Minibinder design against a DUF4251 domain-containing protein

The target is a DUF4251 domain-containing protein from Odoribacteraceae.

Target sequence: MKNIFLLFLCLASLMFTARAQENRKAKDSGFEKSIALAESNRFLIEVNRAFPLGGKSVDLFSNRGRITVTDSIAKGFLPFFGRAYSSLPGEDGGISFDGKMEKRELKVKEKKKGKHLLYRFSVKGENDTYELFLDITANGSCSLSVRSNRKSQISYEGTISPLPSGTPEH

Starting binder: DDDDDDDLDEYLDDEDLDDLELEILLMFLARKAARGKKLSEKQSELYSEYRKVMESPPADSTEYLERFREAYRKVVRQ

The predicted pose of the binder on its target:
């Protein structure tokens, strides 16, 4: 059963070309899933490593960050490492928000290794307004940058995925 | 690792990035440095300017992007 008719014509044409086409198709399909997820405005971002500006990266194994987006609302907590430019003593130790997303922008950028989905929004926390910038690729890999007035810039890496089951509908 | 380098170099070849793309460039540049990887000459020049901006007291967060954009244009020149 296995002979392999594909082998004489596909392999003579070389596995390279067939494999390259298959890889491109798989990347495009994975990216389409990522853009659909982002466009649905119902997704989860989980981060597992932080990159403080000017410092070494920090593994978040025991203290992961999460952001949930549900329609127009972003709710999240991200561990923070870095400087506070203007702070009140005893203020928070992290980036926290639960509010409406503003300035939402979504665009596709084509790069040599595939398409990237760039996504941004602004959201108010208790004592700051946070600007979030996301780079999302096939397979749900996500890179996240956070800027604010009171804290130094910090970035994270992690994933985008569907909201967990049981998330309320509107 | 090597994907971050490709991303950075591809941005540095693009002469006209918008604000979102510049923020993403800055993110990957800072991440490469935080991983302890060696920066290229262009990357080092940009990172040096960004670190200088970070040493100023922040009065307006958009000021970072304008200062960074000035350095970026100088590096990308022509």
């Amino acid at each position: 059963m296995k002979n392999i008719f594909l082998l004489f014509l596909c392999l003579a044409s070389l596995m390279f070309t067939a494999r390259a086409q298959e890889n491109r198709k798989a990347k495009d399909s994975g990216f389409e899933k990522s853009i659909a997820l982002a466009e649905s405005n119902r997704f989860l971002i989980e981060v597992n490593r932080a990159f403080p500006l000017g410092g070494k990266s920090v593994d978040l194994f025991s203290n992961r960050g999460r952001i949930t987006v549900t329609d127009s609302i972003a709710k999240g907590f991200l561990p923070f490492f870095g400087r506070a430019y203007s702070s009140l003593p005893g203020e928070d130790g992290g980036i926290s928000f639960d509010g409406k997303m503003e300035k939402r922008e979504l665009k596709v950028k084509e790069k040599k290794k595939g398409k990237h989905l760039l996504y941004r929004f602004s959201v108010k926390g208790e004592n700051d307004t946070y600007e979030l910038f996301l780079d999302i690729t096939a397979n749900g890999s996500c890179s996240l940058s956070v800027r604010s007035n009171r804290k130094s810039q910090i970035s994270y890496e992690g994933t985008i995925s569907p909201l967990p089951s049981g998330t309320p509908e509107h | 690792d090597d994907d971050d380098d490709d991303d950075l170099d591809e941005y540095l070849d693009d002469e006209d990035l918008d604000d979102l793309e510049l923020e993403i460039l800055l993110m990957f540049l800072a991440r490469k440095a935080a991983r302890g990887k060696k920066l290229s000459e262009k990357q080092s020049e940009l990172y040096s300017e960004y670190r200088k901006v970070m040493e100023s007291p922040p009065a307006d967060s958009t000021e970072y992007l304008e200062r960074f954009r000035e350095a970026y244009r100088k590096v990308v020149r022509q």

All structures and effects on binding here come from a structure prediction model, so they are plausible estimates and not measurements.

1. The binder replacement P58R performs on a par with the starting design in silico and is not kept. Proline and arginine alike only graze target N149 from this loop position, so there seems to be little contact to lose.

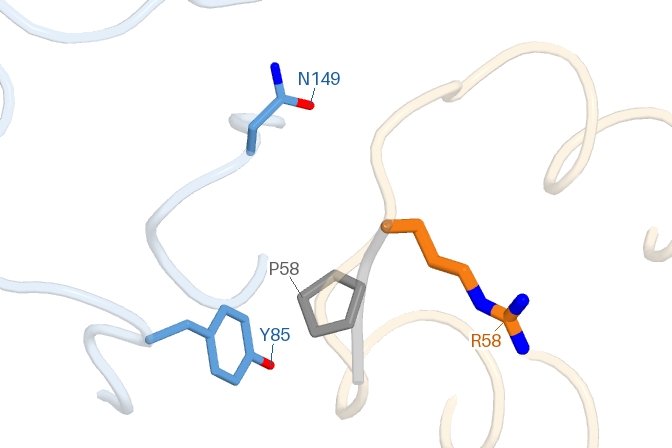
Binder P58R near target Y85 and N149, with the old side chain in gray, the new one in orange and target residues in blue. Here and below, any dashes link polar atoms that lie close in one sampled model; a bond that most other predictions lack is treated as absent in the text.

2. The double mutant E55P, A59N outperforms the parent sequence in silico. Binder loop position 55 makes no lasting target contact before or after, and N59 only brushes target N149. Elsewhere, binder Y50 and S56 gain hydrogen bonds to target R147 and Y85, respectively. The loop may settle into a better shape, though neither replacement can be credited alone. Both are carried forward.

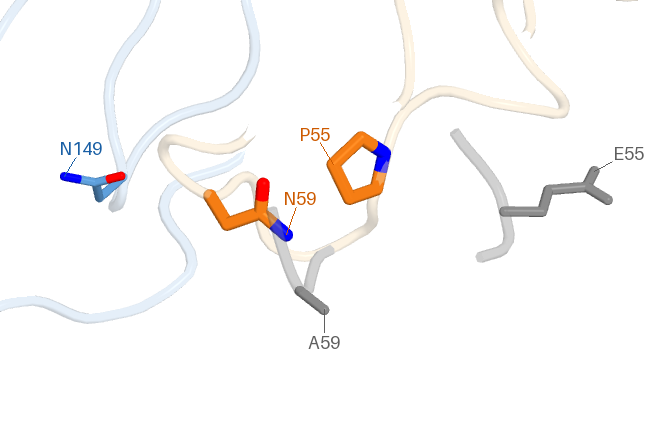
Binder A59N and E55P with target N149, the old binder overlaid on the new pose.

3. Together, L20D and M54D underperform the parent sequence and are dropped. In binder helix 2, L20 rests against target L118, R120 and F133. Aspartate forms salt bridges with target K107 and R120 but puts a charge beside the hydrophobic pair. Binder loop position 54 loses its faint contact with target R147. This mutant cannot apportion the cost.

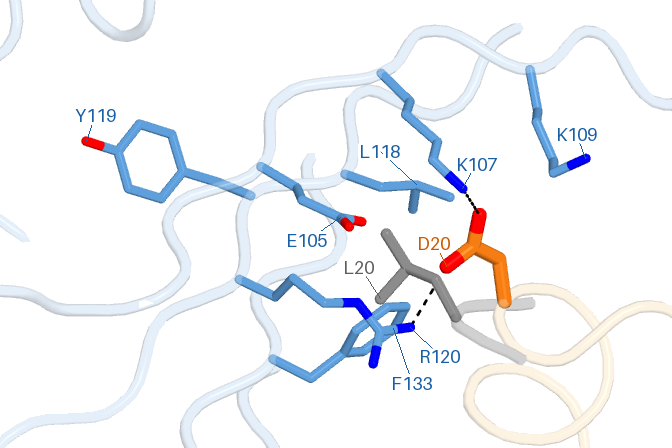
Binder L20D among target K107, K109, L118, R120 and F133.

4. On the current parent sequence, P58R underperforms in silico. Binder P58 now lies against target Y85 and N149, whereas arginine only skims N149, and the nearby hydrogen bonds from binder S56 and D60 disappear. Unlike in mutant 1, the proline apparently has contacts worth keeping.

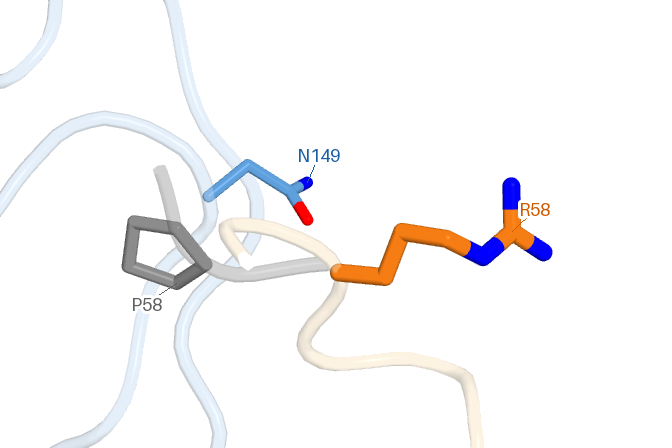
Binder P58R beside target N149, with the old binder superimposed on the new pose.

5. With S61R, the mutant underperforms the parent sequence. The loop serine has no stable target contact, while arginine makes a salt bridge with target E131 and comes close to the positive target R147. That repulsion, along with lost hydrogen bonds from binder S56 and D60, may outweigh the new ion pair.

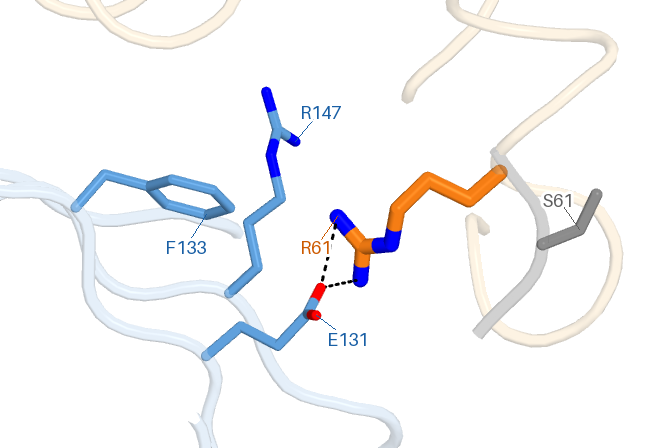
Binder S61R with target E131, F133 and R147.

6. M54D alone ranks about level with the parent sequence, which stays in place. Aspartate turns a marginal contact with target R147 into a salt bridge, but the binder loop gives up contacts with target Y85 and a hydrogen bond to target N149. Gain and loss plausibly cancel.

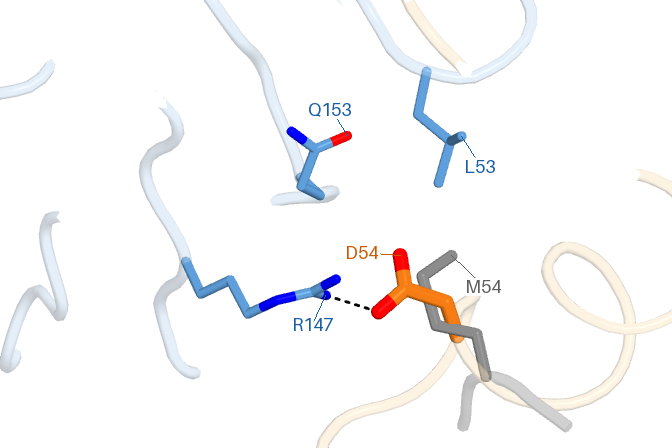
Binder M54D with target L53, R147 and Q153.

7. L20D alone underperforms the parent sequence by a wide margin. The salt bridges to target K107 and R120 form again, while binder D18 loses its own to K107 and binder F28 leaves target D135 and S143. Despite the surrounding positive charge, the patch at target L118 and F133 appears to prefer leucine, probably because stripping water from a carboxylate is costly.

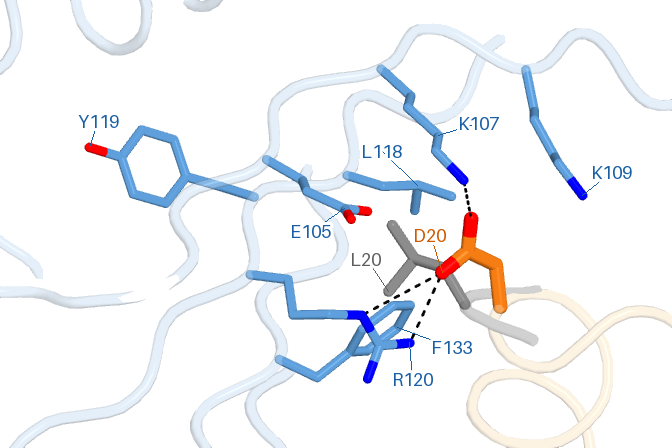
Binder L20D facing target K107, L118, R120 and F133.

8. The Y50T mutant strongly underperforms in silico. From binder helix 3, tyrosine reaches target L53 and R147 and hydrogen bonds to the latter. Threonine holds no consistent target contact, and neighboring loop contacts also go. The site likely needs the reach of the ring and its hydroxyl.

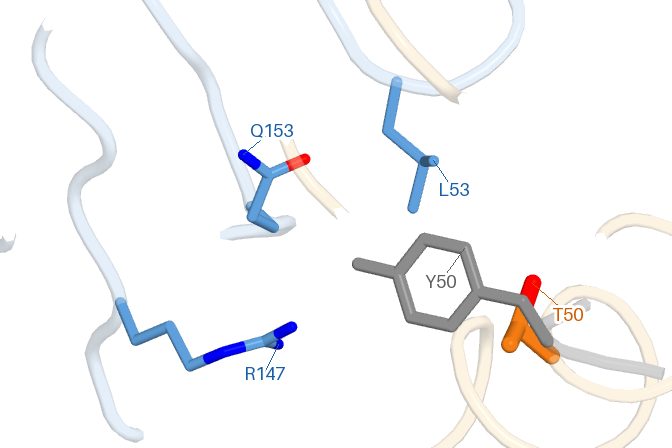
Binder Y50T with target L53, R147 and Q153.

9. L25F outperforms the parent sequence in silico and is carried forward. Neither side chain at this helix 2 position steadily touches the target, so direct contacts do not explain the result. Binder Y11 and I24 gain contacts with target K109 and L134, respectively, and binder R31 trades a salt bridge with target E157 for a hydrogen bond to target S155. Binder A34 leaves target F51 and S57. The larger ring may alter how the helix sits.

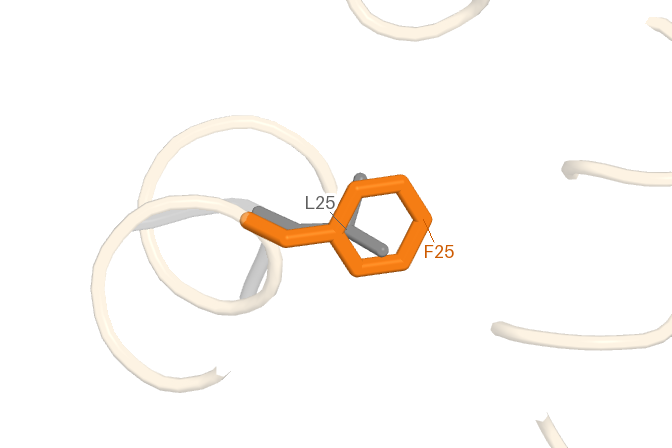
Binder L25F, with no target residue near enough to draw.

10. Combining D6E with S61R gives a mutant that underperforms the new parent sequence. Neither original loop residue engages the target steadily. Binder E6 just grazes target K113, while binder R61 pairs with target E131 near the like charge of target R120. Binder P57 loses contact with target R83 and R150. The pattern resembles mutant 5, although D6E is not tested separately.

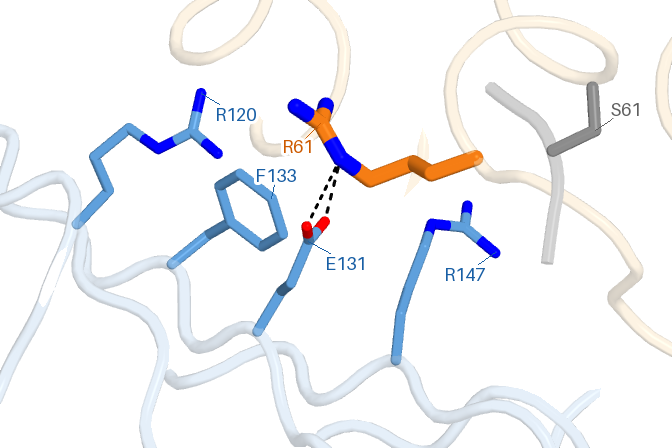
Binder S61R among target R120, E131, F133 and R147.

11. In the F25 background, P58R underperforms the parent sequence. Proline sits against the ring of target Y85, and arginine finds no lasting partner. Binder P57 picks up Y85 but lets go of target R83, R150 and K151, suggesting that P58 helps position its neighbor.

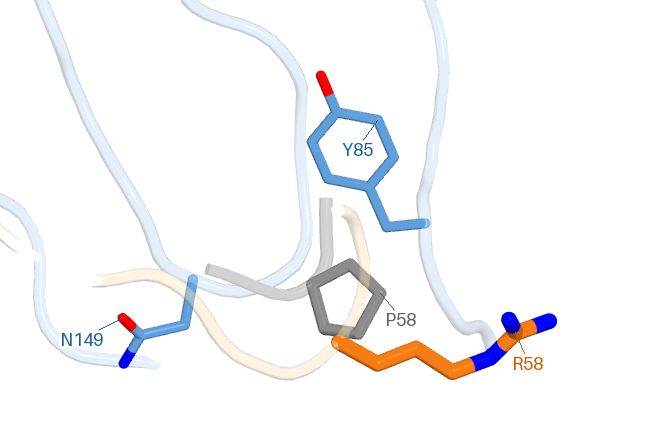
Binder P58R with target Y85 and N149.

12. The replacement R31K underperforms in silico. In binder helix 2, arginine leans on target F51 and hydrogen bonds to target S143, S155 and the Y156 backbone. Lysine keeps the F51 contact and adds a salt bridge to target E157, but of those hydrogen bonds retains only the one to S143. The branched guanidinium group seems to offer more than charge.

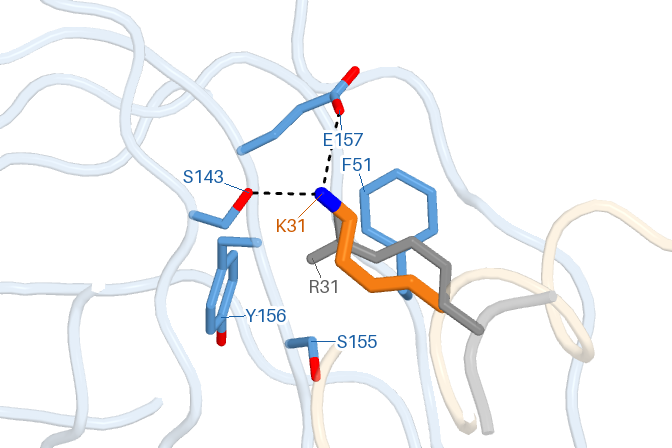
Binder R31K with target F51, S143, S155, Y156 and E157.

13. A mutant carrying R51K and M54D underperforms the parent sequence. Binder position 51, in helix 3, has no settled target contact with either side chain. Binder M54 now rests on target L53, a contact that aspartate loses, and binder P57 and P58 shed contacts too. The lost nonpolar packing is a possible cause, but the replacements are not separated here.

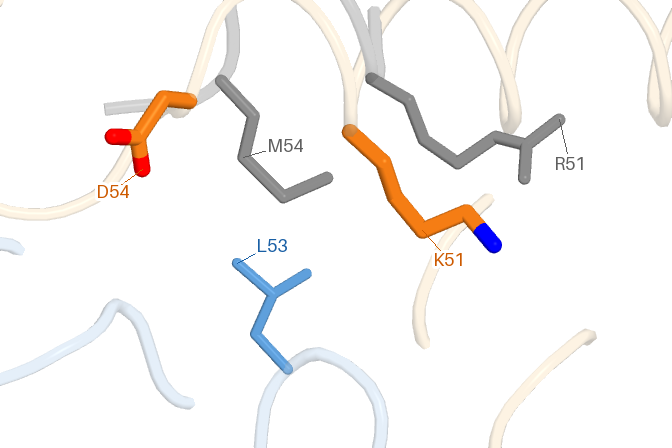
Binder M54D and R51K with target L53.

14. Applied to the F25 parent sequence, L20D underperforms in silico. Leucine spans target E105, K107, L118, R120 and F133. Aspartate bridges to K107 and R120 and still meets L118, but loses E105 and F133 as the binder shifts its pose. Ion pairs again appear to be a poor exchange for hydrophobic coverage.

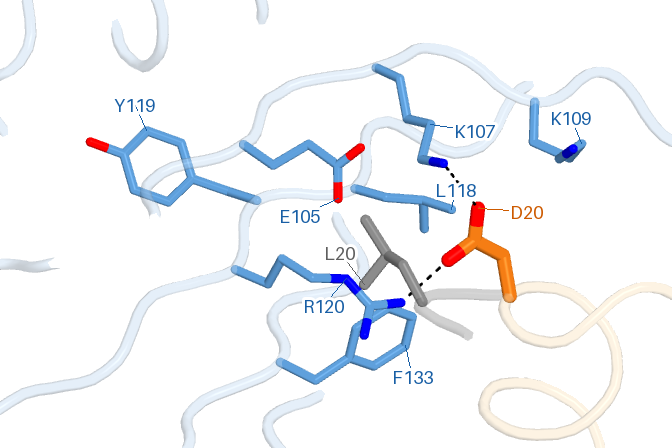
Binder L20D with target E105, K107, L118, R120 and F133.

15. With I24L, the mutant underperforms the parent sequence heavily. Isoleucine in binder helix 2 contacts target F133, L134 and D135. Leucine keeps these and adds target L118, so its own contacts do not explain the drop. Binder Y11 and L20 lose target K109 and E105, respectively, hinting that different branching disturbs the surrounding fit.

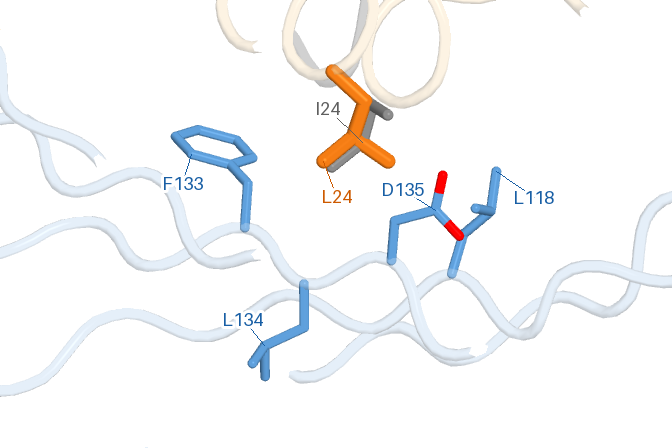
Binder I24L against target L118, F133, L134 and D135.

16. M54D by itself, on the F25 parent sequence, underperforms in silico. Methionine's packing against target L53 dwindles to a light touch, and binder P57 parts from target R83 and S152. The salt bridge to target R147 seen in mutant 6 is absent, which may be why the replacement is tolerated there and costly here.

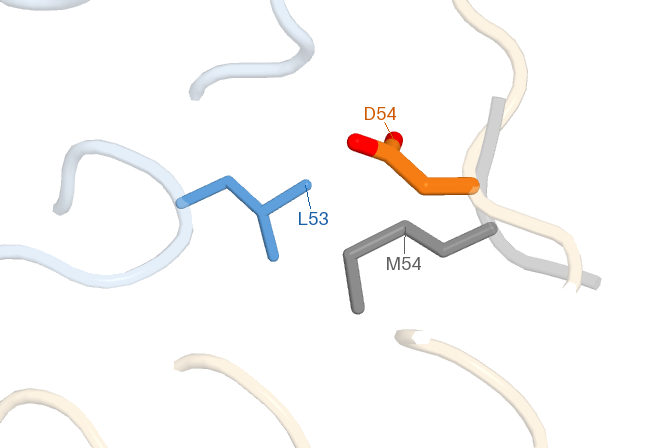
Binder M54D beside target L53.

17. The pair D18E and P57Y underperforms the parent sequence. At binder loop position 18, either acid forms a salt bridge with target K107 and sits near target E105. Binder P57 nestles among target R83, R150, K151 and S152, whereas tyrosine makes no persistent contact. That loss is the likelier cause, though no mutant isolates it.

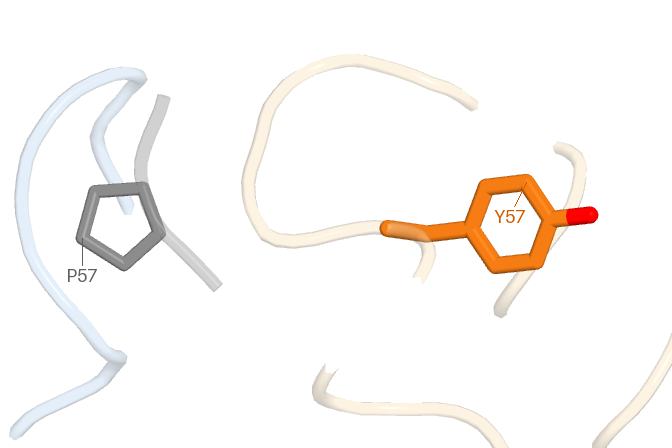
Binder P57Y with the old binder overlaid on the new pose and no target residue close enough to draw.

The best design is mutant 9, which carries L25F, E55P and A59N. It far outperforms the starting design in silico, and its interface is predicted with confidence.

Final binder: DDDDDDDLDEYLDDEDLDDLELEIFLMFLARKAARGKKLSEKQSELYSEYRKVMPSPPNDSTEYLERFREAYRKVVRQ

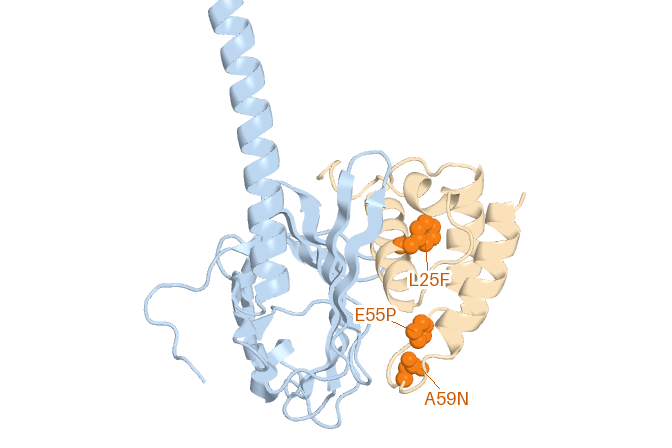
The final complex, with the target in pale blue, the binder in pale orange and side chains that differ from the start as orange spheres.

The predictions favor a binder that lays helix 2 across the target's strands. They call for a hydrophobic L20 over target L118 and F133, the particular shape of I24 against target F133 to D135, and the hydrogen bonding of R31 at target S143, S155 and Y156. Binder M27 and F28 extend the packing, and binder D18, E21 and E23 supply salt bridges to target K107, K109 and R147, though none of these binder residues is tested alone. Phenylalanine is preferred to leucine at binder position 25, apparently for indirect reasons.

Beyond that helix, the predictions favor binder Y50 reaching target R147, a nonpolar M54 on target L53, and prolines at binder positions 57 and 58 against the target's loops, with P55 and N59 kept as a pair. They argue against aspartate at binder position 20, leucine at 24, lysine at 31, a short side chain at 50 and arginine at 58 or 61, and aspartate at 54 is at best neutral. On this target, a new salt bridge brings no predicted gain when it costs existing packing or hydrogen bonds.